# Editing an antibody against a DUF1850 protein

The starting design is an antibody Fv that sits with both chains against its target, a DUF1850 domain-containing protein from a Synergistaceae bacterium.

Target sequence, possibly one domain of the protein: MLKRSGFFLFSLFFLALFSSLYNWPATVMEIRLENGPILFSEAIPEGWSITSRIVHSLERTPVEDDYRIVGGRIWQWEERFRSNNAGLPTVEPSNGRFLSSKEWFVIRGGRNRWEFLDYRIGTPSLGRNVLVLEGYGAVAVHERFAGQRIRLQPRTHPLGKIYPVLNLFDFR

Starting design: VH: QVQLQQPGAELVKPGASVKLSCKASGYTFTEYLIHWVKQRPGHGLEWIGEIYPGSGVTNYNEKIQKKATLTADKSSSTAFMQLSSLTSEDSAVYYCARSDDPSGMDVWGAGTTVTVSS VL: DILLTQSPAILSVSPGERVSFSCRASQSVRAFLHWYQQRTNGSPRLLIKYVRTLMSGIPSRFSGSGSGTDFTLSINSVESEDIANYYCQQSEDETRTFGSGTKLEIK

Predicted starting complex, target first:
Amino acid sequence: MLKRSGFFLFSLFFLALFSSLYNWPATVMEIRLENGPILFSEAIPEGWSITSRIVHSLERTPVEDDYRIVGGRIWQWEERFRSNNAGLPTVEPSNGRFLSSKEWFVIRGGRNRWEFLDYRIGTPSLGRNVLVLEGYGAVAVHERFAGQRIRLQPRTHPLGKIYPVLNLFDFR
Amino acid sequence: QVQLQQPGAELVKPGASVKLSCKASGYTFTEYLIHWVKQRPGHGLEWIGEIYPGSGVTNYNEKIQKKATLTADKSSSTAFMQLSSLTSEDSAVYYCARSDDPSGMDVWGAGTTVTVSS
Amino acid sequence: DILLTQSPAILSVSPGERVSFSCRASQSVRAFLHWYQQRTNGSPRLLIKYVRTLMSGIPSRFSGSGSGTDFTLSINSVESEDIANYYCQQSEDETRTFGSGTKLEIK
């Protein structure tokens, strides 16, 4: 009984703490069909990575683009081509560099950045797109969304209002 | 339905060649890779190579003595693997399988059992 | 080439037990890792693509996990029809490779 005012003050402190944590800003990666539903929405850390892999029916060699989410923006981190590709780029971009390995020819540079990225999905006959989302896996987006566009957009949300969406991986 | 049809068995003399067939149906043949996979009795799976029928481009397992030549006939929707200079070590089941690179091999033939008898 | 090592070579379990199959890659394959089932006298059958995506018609008792170099296939309640060899396979490298395989036996 003599500690009822102390218990009340503890309760107010924890309610205030909870409110502060609930409203804490977090970066959420949102992937949405253009003018359509959200397909993916998850809180992500700084430097979180998406890789786009495209294999065209006629060319048969993959091209990969690696994007990283830093400071609420999408940065083009590197682009990769098969080392045996006869059409490799010959001009080094500003602030980028050519690297090579046994399998890949790599152009590394983080200069290009966007607030969002509109990503065109090919068709099975013209090109096949796979997205690799760090910590979540790979999805062949051309199988479900051929010919459509998706928007990749980092957003800021309060922690308490983050509602995960994983429909991108609901493949049947 | 998507299918890859293979003959069940081939008997071959040592030193000879054999041409294995893999007839595709139920999908657009030129849009998927065709892989060939070897399995000796009591052993695991060994990837031999692949062909993209749309362009004819091939890729082979460099770690294996090159005994295989992969071809495809678009008009008959049939992939072929020719094995040359056969020895008893080439006695195995040979599967064809399709994939949508970089996906797994989602459709498999029943396999052709090649027996190289002395 | 990317070597895939599966362990153990043989798993013996009772019906209804949970079982896990391990696959370890000699270098990162990112998410380009797939699992196959091969019953005696049968062709391989793709169970899971891209680490965790179940193929159509595969029972929900199968699941996959992992990334990079360490991968796991799990069956949460083994049934007698699951007696088979299980293989992992990578498509990261132009030269595809299969794991050594794990045989599942029922006690």

Antibody residues carry H: for the heavy chain or L: for the light chain and are numbered sequentially along each. Residues without a prefix belong to the target. All structures here are computed, so every binding effect is a prediction rather than a measurement.

CDR-H3 lies against the target's strands, with H:Asp100 paired with Arg128, H:Asp101 paired with Arg53, and H:Pro102 resting on Arg53 and Val130. H:Glu31 and H:Tyr52 meet nearby loops. In the light chain, L:Phe32 leans on Arg53 and Val132, while L:Arg30, L:Lys49 and L:Glu94 form salt bridges with Glu64, Glu143 and Arg82, respectively.

Each mutant is compared with the baseline, the best design so far.

## CDR-H3 and the light-chain loops

What does serine in place of H:Asp100 do?

Prediction: A large loss. In the baseline, this CDR-H3 aspartate lies against Arg128, forms a salt bridge with it and hydrogen-bonds to His142, though it is also near the negative Glu143. The mutant has no reliable binding pose. Removing the charge probably costs more at Arg128 than it saves at Glu143.

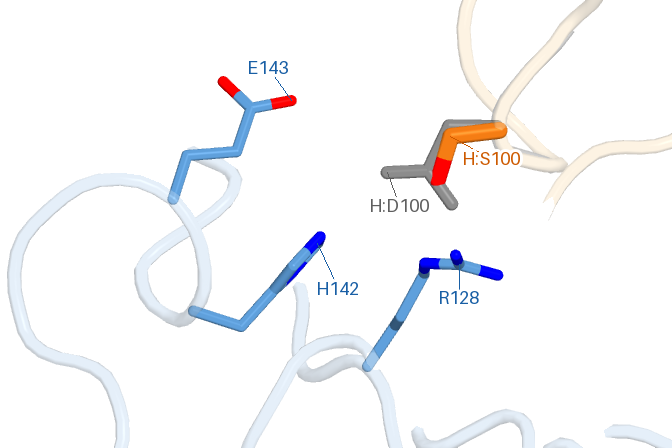
Serine in place of H:Asp100, overlaid on the baseline pose by Arg128, His142 and Glu143, with the old side chain gray, the new one orange and target residues blue. Dashes in these pictures mark polar contacts in a single prediction; the description keeps to bonds found in a majority of the models.

How does leucine in place of H:Asp100 fare?

Prediction: Affinity is predicted to be far lower, and no dependable pose emerges. Leucine roughly resembles aspartate in shape but offers neither a charge for Arg128 nor an acceptor for His142, suggesting that filling the space is not enough.

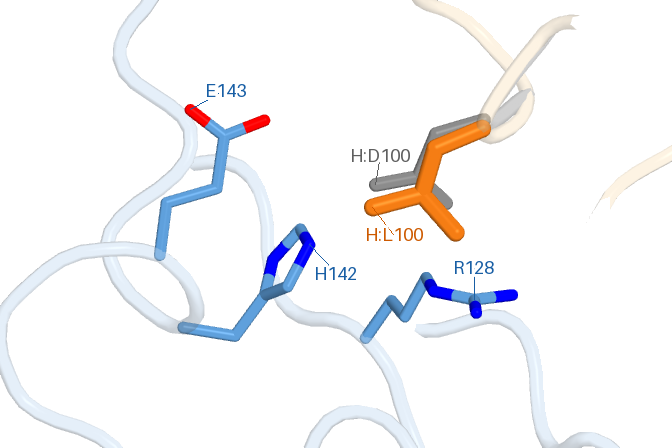
Leucine in place of H:Asp100, overlaid on the baseline pose by Arg128, His142 and Glu143.

What follows from phenylalanine in place of L:Tyr50?

Prediction: A large loss, with the antibody's placement left uncertain. The CDR-L2 tyrosine rests against Ala138, which a phenylalanine ring could in principle do too. The deleted hydroxyl has no evident partner on the target, so the contacts do not explain this result.

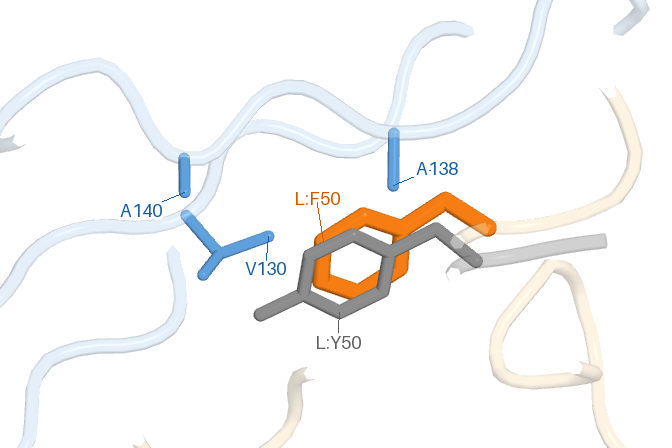
Phenylalanine in place of L:Tyr50, with Val130, Ala138 and Ala140.

What is the effect of glutamine in place of H:Asp101?

Prediction: Predicted affinity is much lower. This CDR-H3 aspartate forms a salt bridge with Arg53, and the mutant finds no convincing pose. Glutamine can hydrogen-bond, but it is neutral and longer, so it may suit the arginine in neither charge nor reach.

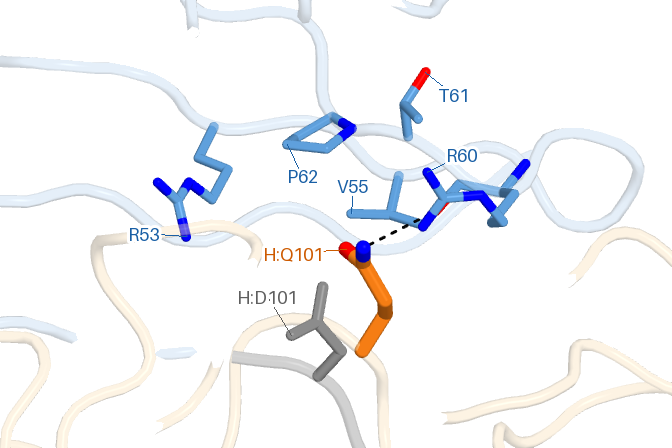
Glutamine in place of H:Asp101, with Arg53, Val55, Arg60 and Thr61.

And glutamine in place of L:Ser91?

Prediction: The edit brings a large predicted loss. The CDR-L3 serine only grazes Arg53, yet the mutant cannot be placed with confidence. So faint a contact explains little, though a longer side chain might crowd the residues gathered around that arginine.

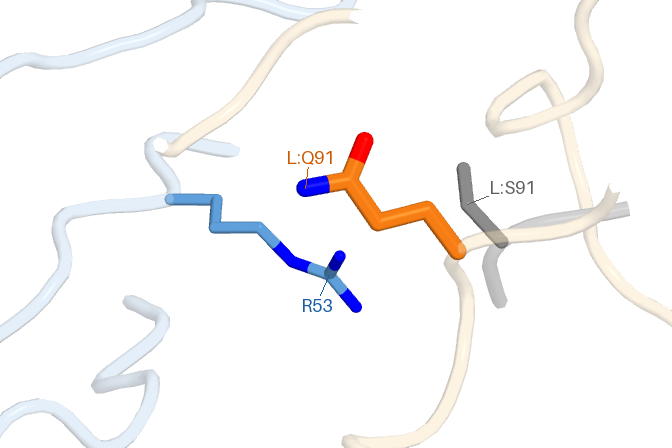
Glutamine in place of L:Ser91, with Arg53.

What happens with tyrosine in place of H:Asp100?

Prediction: Another large loss, again without a trustworthy pose. Tyrosine can stack on an arginine and make hydrogen bonds, but it cannot reproduce the salt bridge to Arg128. Small, greasy and aromatic replacements all fare badly, which points to a need for aspartate's compact, charged group.

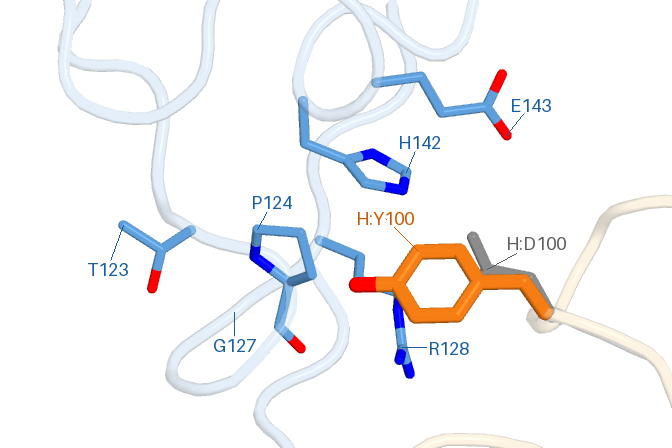
Tyrosine in place of H:Asp100, overlaid on the baseline pose by Pro124, Arg128, His142 and Glu143.

## CDR-H2 and CDR-H1

What does arginine in place of H:Val57 do?

Prediction: A gain, and this mutant becomes the baseline. The CDR-H2 valine makes no lasting contact with the target. Arginine reaches Thr61 and hydrogen-bonds to both the backbone and side chain of Asn84, while L:Glu94 comes to rest against Glu103. A long side chain rich in hydrogen-bond donors seems to recruit polar surface beyond valine's reach.

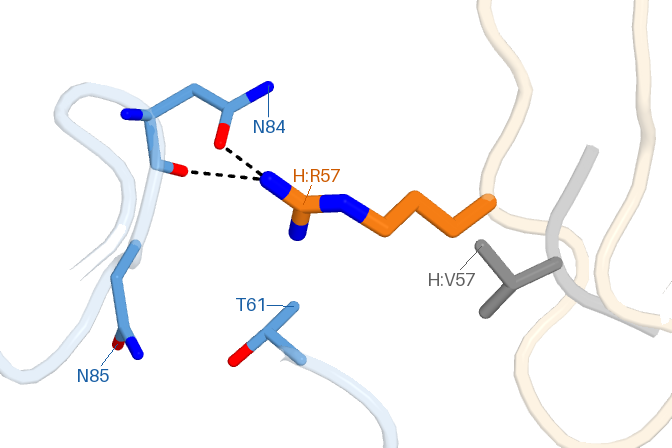
Arginine in place of H:Val57, with Thr61, Asn84 and Asn85.

How does tyrosine in place of H:Glu31 compare?

Prediction: Predicted affinity is about the same, so the edit is not kept. In the current baseline, this CDR-H1 glutamate forms a salt bridge with Arg128, and its backbone hydrogen-bonds to Arg60 and Arg128. Tyrosine keeps only the backbone bond to Arg128 but lies against Pro124 and Ser125. The added packing may offset the lost polar contacts.

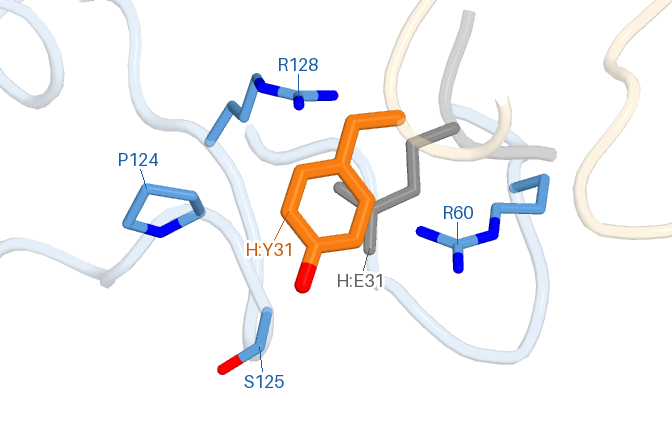
Tyrosine in place of H:Glu31, with Arg60, Pro124, Ser125 and Arg128.

What about tryptophan in place of H:Glu31?

Prediction: No real change, and glutamate stays. Like tyrosine, tryptophan trades the salt bridge and the Arg60 bond for packing against Pro124 and Ser125, retaining the backbone bond to Arg128. Elsewhere, L:Tyr50 picks up Val130 and L:Glu94 stops packing against Glu103. The larger ring appears to bring no net benefit.

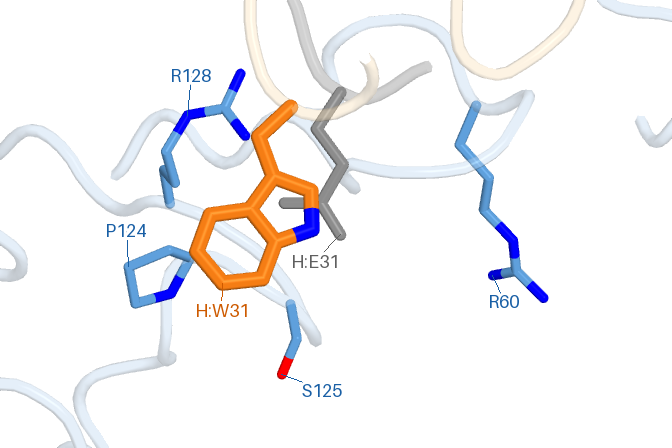
Tryptophan in place of H:Glu31, with Arg60, Pro124, Ser125 and Arg128.

## CDR-L3, CDR-L2 and CDR-L1

What comes of serine in place of L:Glu94?

Prediction: Predicted affinity is higher, and the edit joins H:Arg57 in the baseline. The CDR-L3 glutamate forms a salt bridge with Arg82 but also presses against the like-charged Glu103. Serine gives up Arg82, keeps the backbone hydrogen bond to Glu103 and adds one from its hydroxyl. Turning a repulsion into a hydrogen bond apparently outweighs the lost salt bridge.

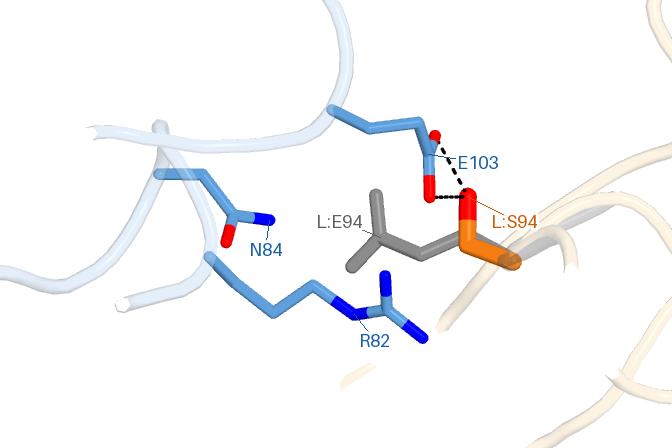
Serine in place of L:Glu94, with Arg82, Asn84 and Glu103.

What does glycine in place of L:Ser94 do?

Prediction: A loss, so serine remains. Both the side-chain and backbone hydrogen bonds to Glu103 disappear, and glycine merely brushes Arg82. L:Arg96 no longer sits near the like-charged Arg82, but that does not compensate. Since glycine is also neutral, serine's advantage over it probably comes from the hydroxyl or a less flexible backbone.

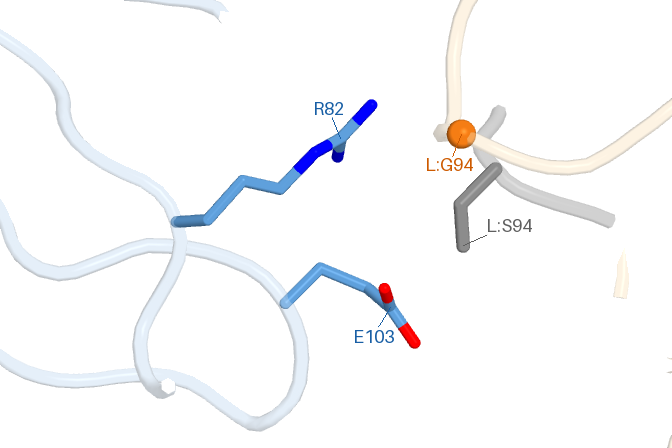
Glycine in place of L:Ser94, with Arg82 and Glu103.

How does lysine in place of L:Arg52 fare?

Prediction: Affinity is predicted to hold level, and the edit is set aside. The CDR-L2 arginine now rests on Phe171, whereas lysine hydrogen-bonds to the backbone of Tyr136. H:Glu31 also loses its backbone bond to Arg60. Either long, basic side chain seems able to find a partner here.

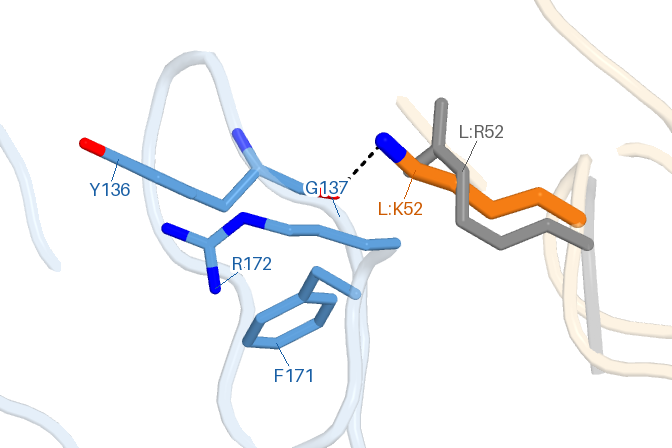
Lysine in place of L:Arg52, with Tyr136, Gly137, Phe171 and Arg172.

And alanine in place of L:Val51?

Prediction: Essentially no change, so the baseline stands. Neither residue at this CDR-L2 position makes sustained contact with the target, and trimming the side chain presumably removes nothing the interface uses.

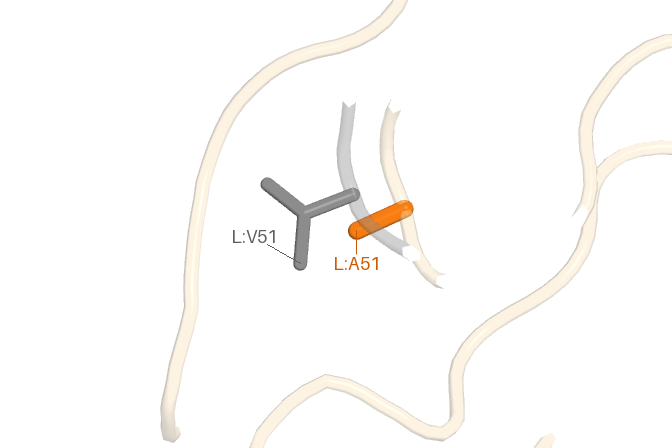
Alanine in place of L:Val51, with no target residue close enough to draw.

What is the effect of leucine in place of L:Arg30?

Prediction: A large loss. The CDR-L1 arginine forms a salt bridge with Glu64 despite lying near the positive Arg53 and Arg80, and with leucine no credible pose is found. The edit would ease that repulsion, but it likely leaves Glu64 unpaired and puts a greasy group among charges.

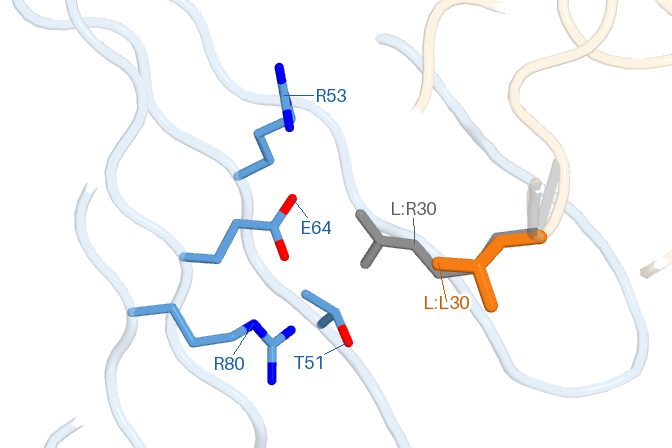
Leucine in place of L:Arg30, overlaid on the baseline pose by Thr51, Arg53, Glu64 and Arg80.

## CDR-H3 and CDR-L1

What happens with serine in place of H:Pro102?

Prediction: Predicted affinity stays about level, and proline is retained. Proline's packing against Arg53 and Val130 gives way to a serine hydrogen bond with Arg53. H:Asp101 gains contact with Val55, and L:Tyr50 with Val130. However, both CDR-H3 aspartates lose their salt bridges, and H:Asp100 its bond to His142. The new contacts may compensate, and the result cautions that those bridges alone may not explain why the aspartates matter.

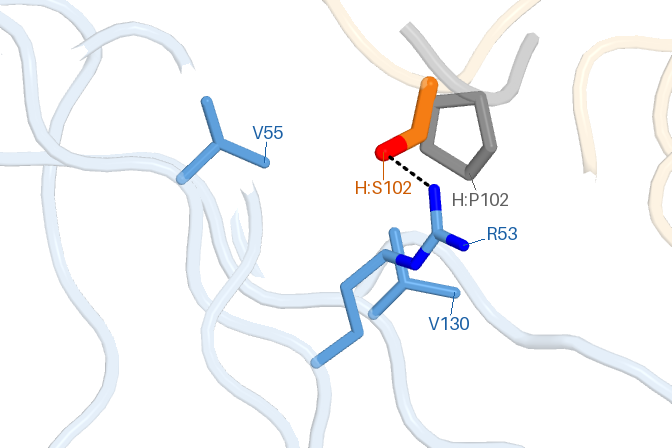
Serine in place of H:Pro102, with Arg53, Val55 and Val130.

How does phenylalanine in place of H:Met105 compare?

Prediction: Little difference, so methionine stays. Neither side chain at this CDR-H3 position engages the target steadily. H:Arg57 loses a hydrogen bond that it makes to the Glu59 backbone in the current baseline, at no apparent cost.

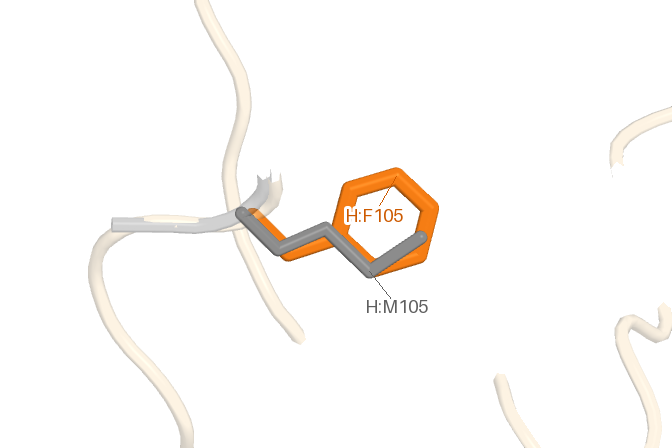
Phenylalanine in place of H:Met105, with no target residue near enough to draw.

What does glycine in place of L:Ala31 do?

Prediction: Neither a gain nor a loss, and the edit is not carried forward. The CDR-L1 alanine fits against Gly137 and Ala138, which glycine hardly reaches. L:Arg30 gains packing with Val132 and L:Phe32 with Val130, while L:Tyr50 shifts from Ala138 to Ala140. H:Glu31 loses its backbone bond to Arg128, and H:Asp100 its bond to His142. These changes seem to cancel.

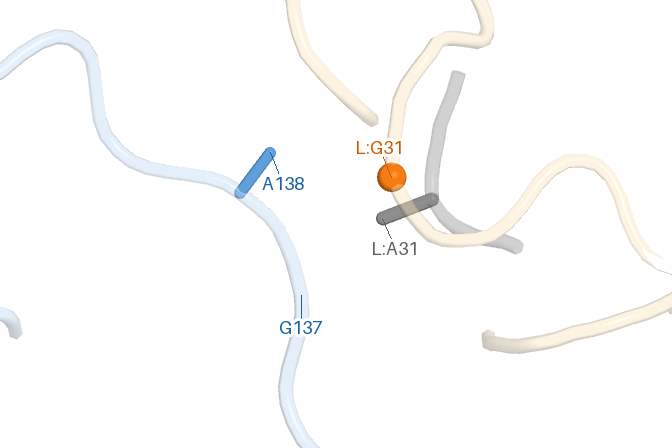
Glycine in place of L:Ala31, with Gly137 and Ala138.

## The whole interface

The best design carries arginine in place of H:Val57 and serine in place of L:Glu94. Its predicted affinity is far higher than the starting design's, although the modelled interface is only moderately certain.

Final design: VH: QVQLQQPGAELVKPGASVKLSCKASGYTFTEYLIHWVKQRPGHGLEWIGEIYPGSGRTNYNEKIQKKATLTADKSSSTAFMQLSSLTSEDSAVYYCARSDDPSGMDVWGAGTTVTVSS VL: DILLTQSPAILSVSPGERVSFSCRASQSVRAFLHWYQQRTNGSPRLLIKYVRTLMSGIPSRFSGSGSGTDFTLSINSVESEDIANYYCQQSEDSTRTFGSGTKLEIK

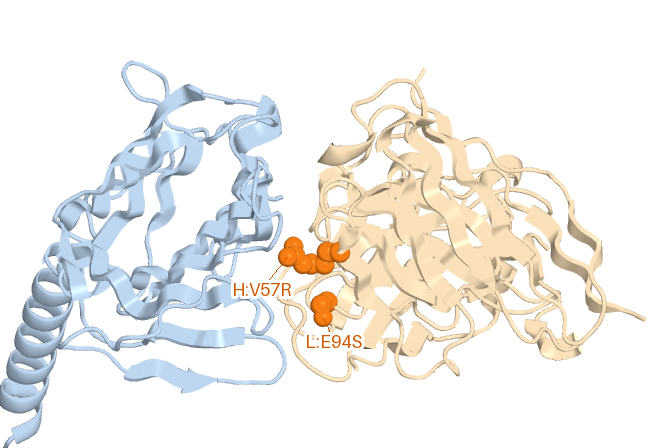
The whole final complex, with the target pale blue, the antibody pale orange and the side chains that differ from the start shown as orange spheres.

The predictions favor a binder that matches this target's charges: aspartates at H:100 and H:101 for Arg128 and Arg53, and arginine at L:30 for Glu64. They also favor keeping tyrosine at L:50 and the small serine at L:91, for reasons the contacts leave unclear. L:Phe32 and L:Lys49 hold their contacts in the final model but are untested.

The predicted gains come from polar groups facing target loops. H:57 favors a long, positive donor, which in the final model rests on Thr61 and engages Glu59, through a salt bridge and a bond to its backbone, rather than Asn84. L:94 favors a small, neutral donor for Glu103. H:31, H:102, H:105, L:31, L:51 and L:52 tolerate the replacements tried, without predicted benefit.

The predictions argue against neutral replacements at H:100, H:101 and L:30, removing the hydroxyl at L:50, lengthening L:91, and glutamate or glycine at L:94. A salt bridge is best judged together with its neighbors: the one from L:Arg30 appears worth keeping despite nearby like charges, while the one from L:Glu94 is better traded for a hydrogen bond.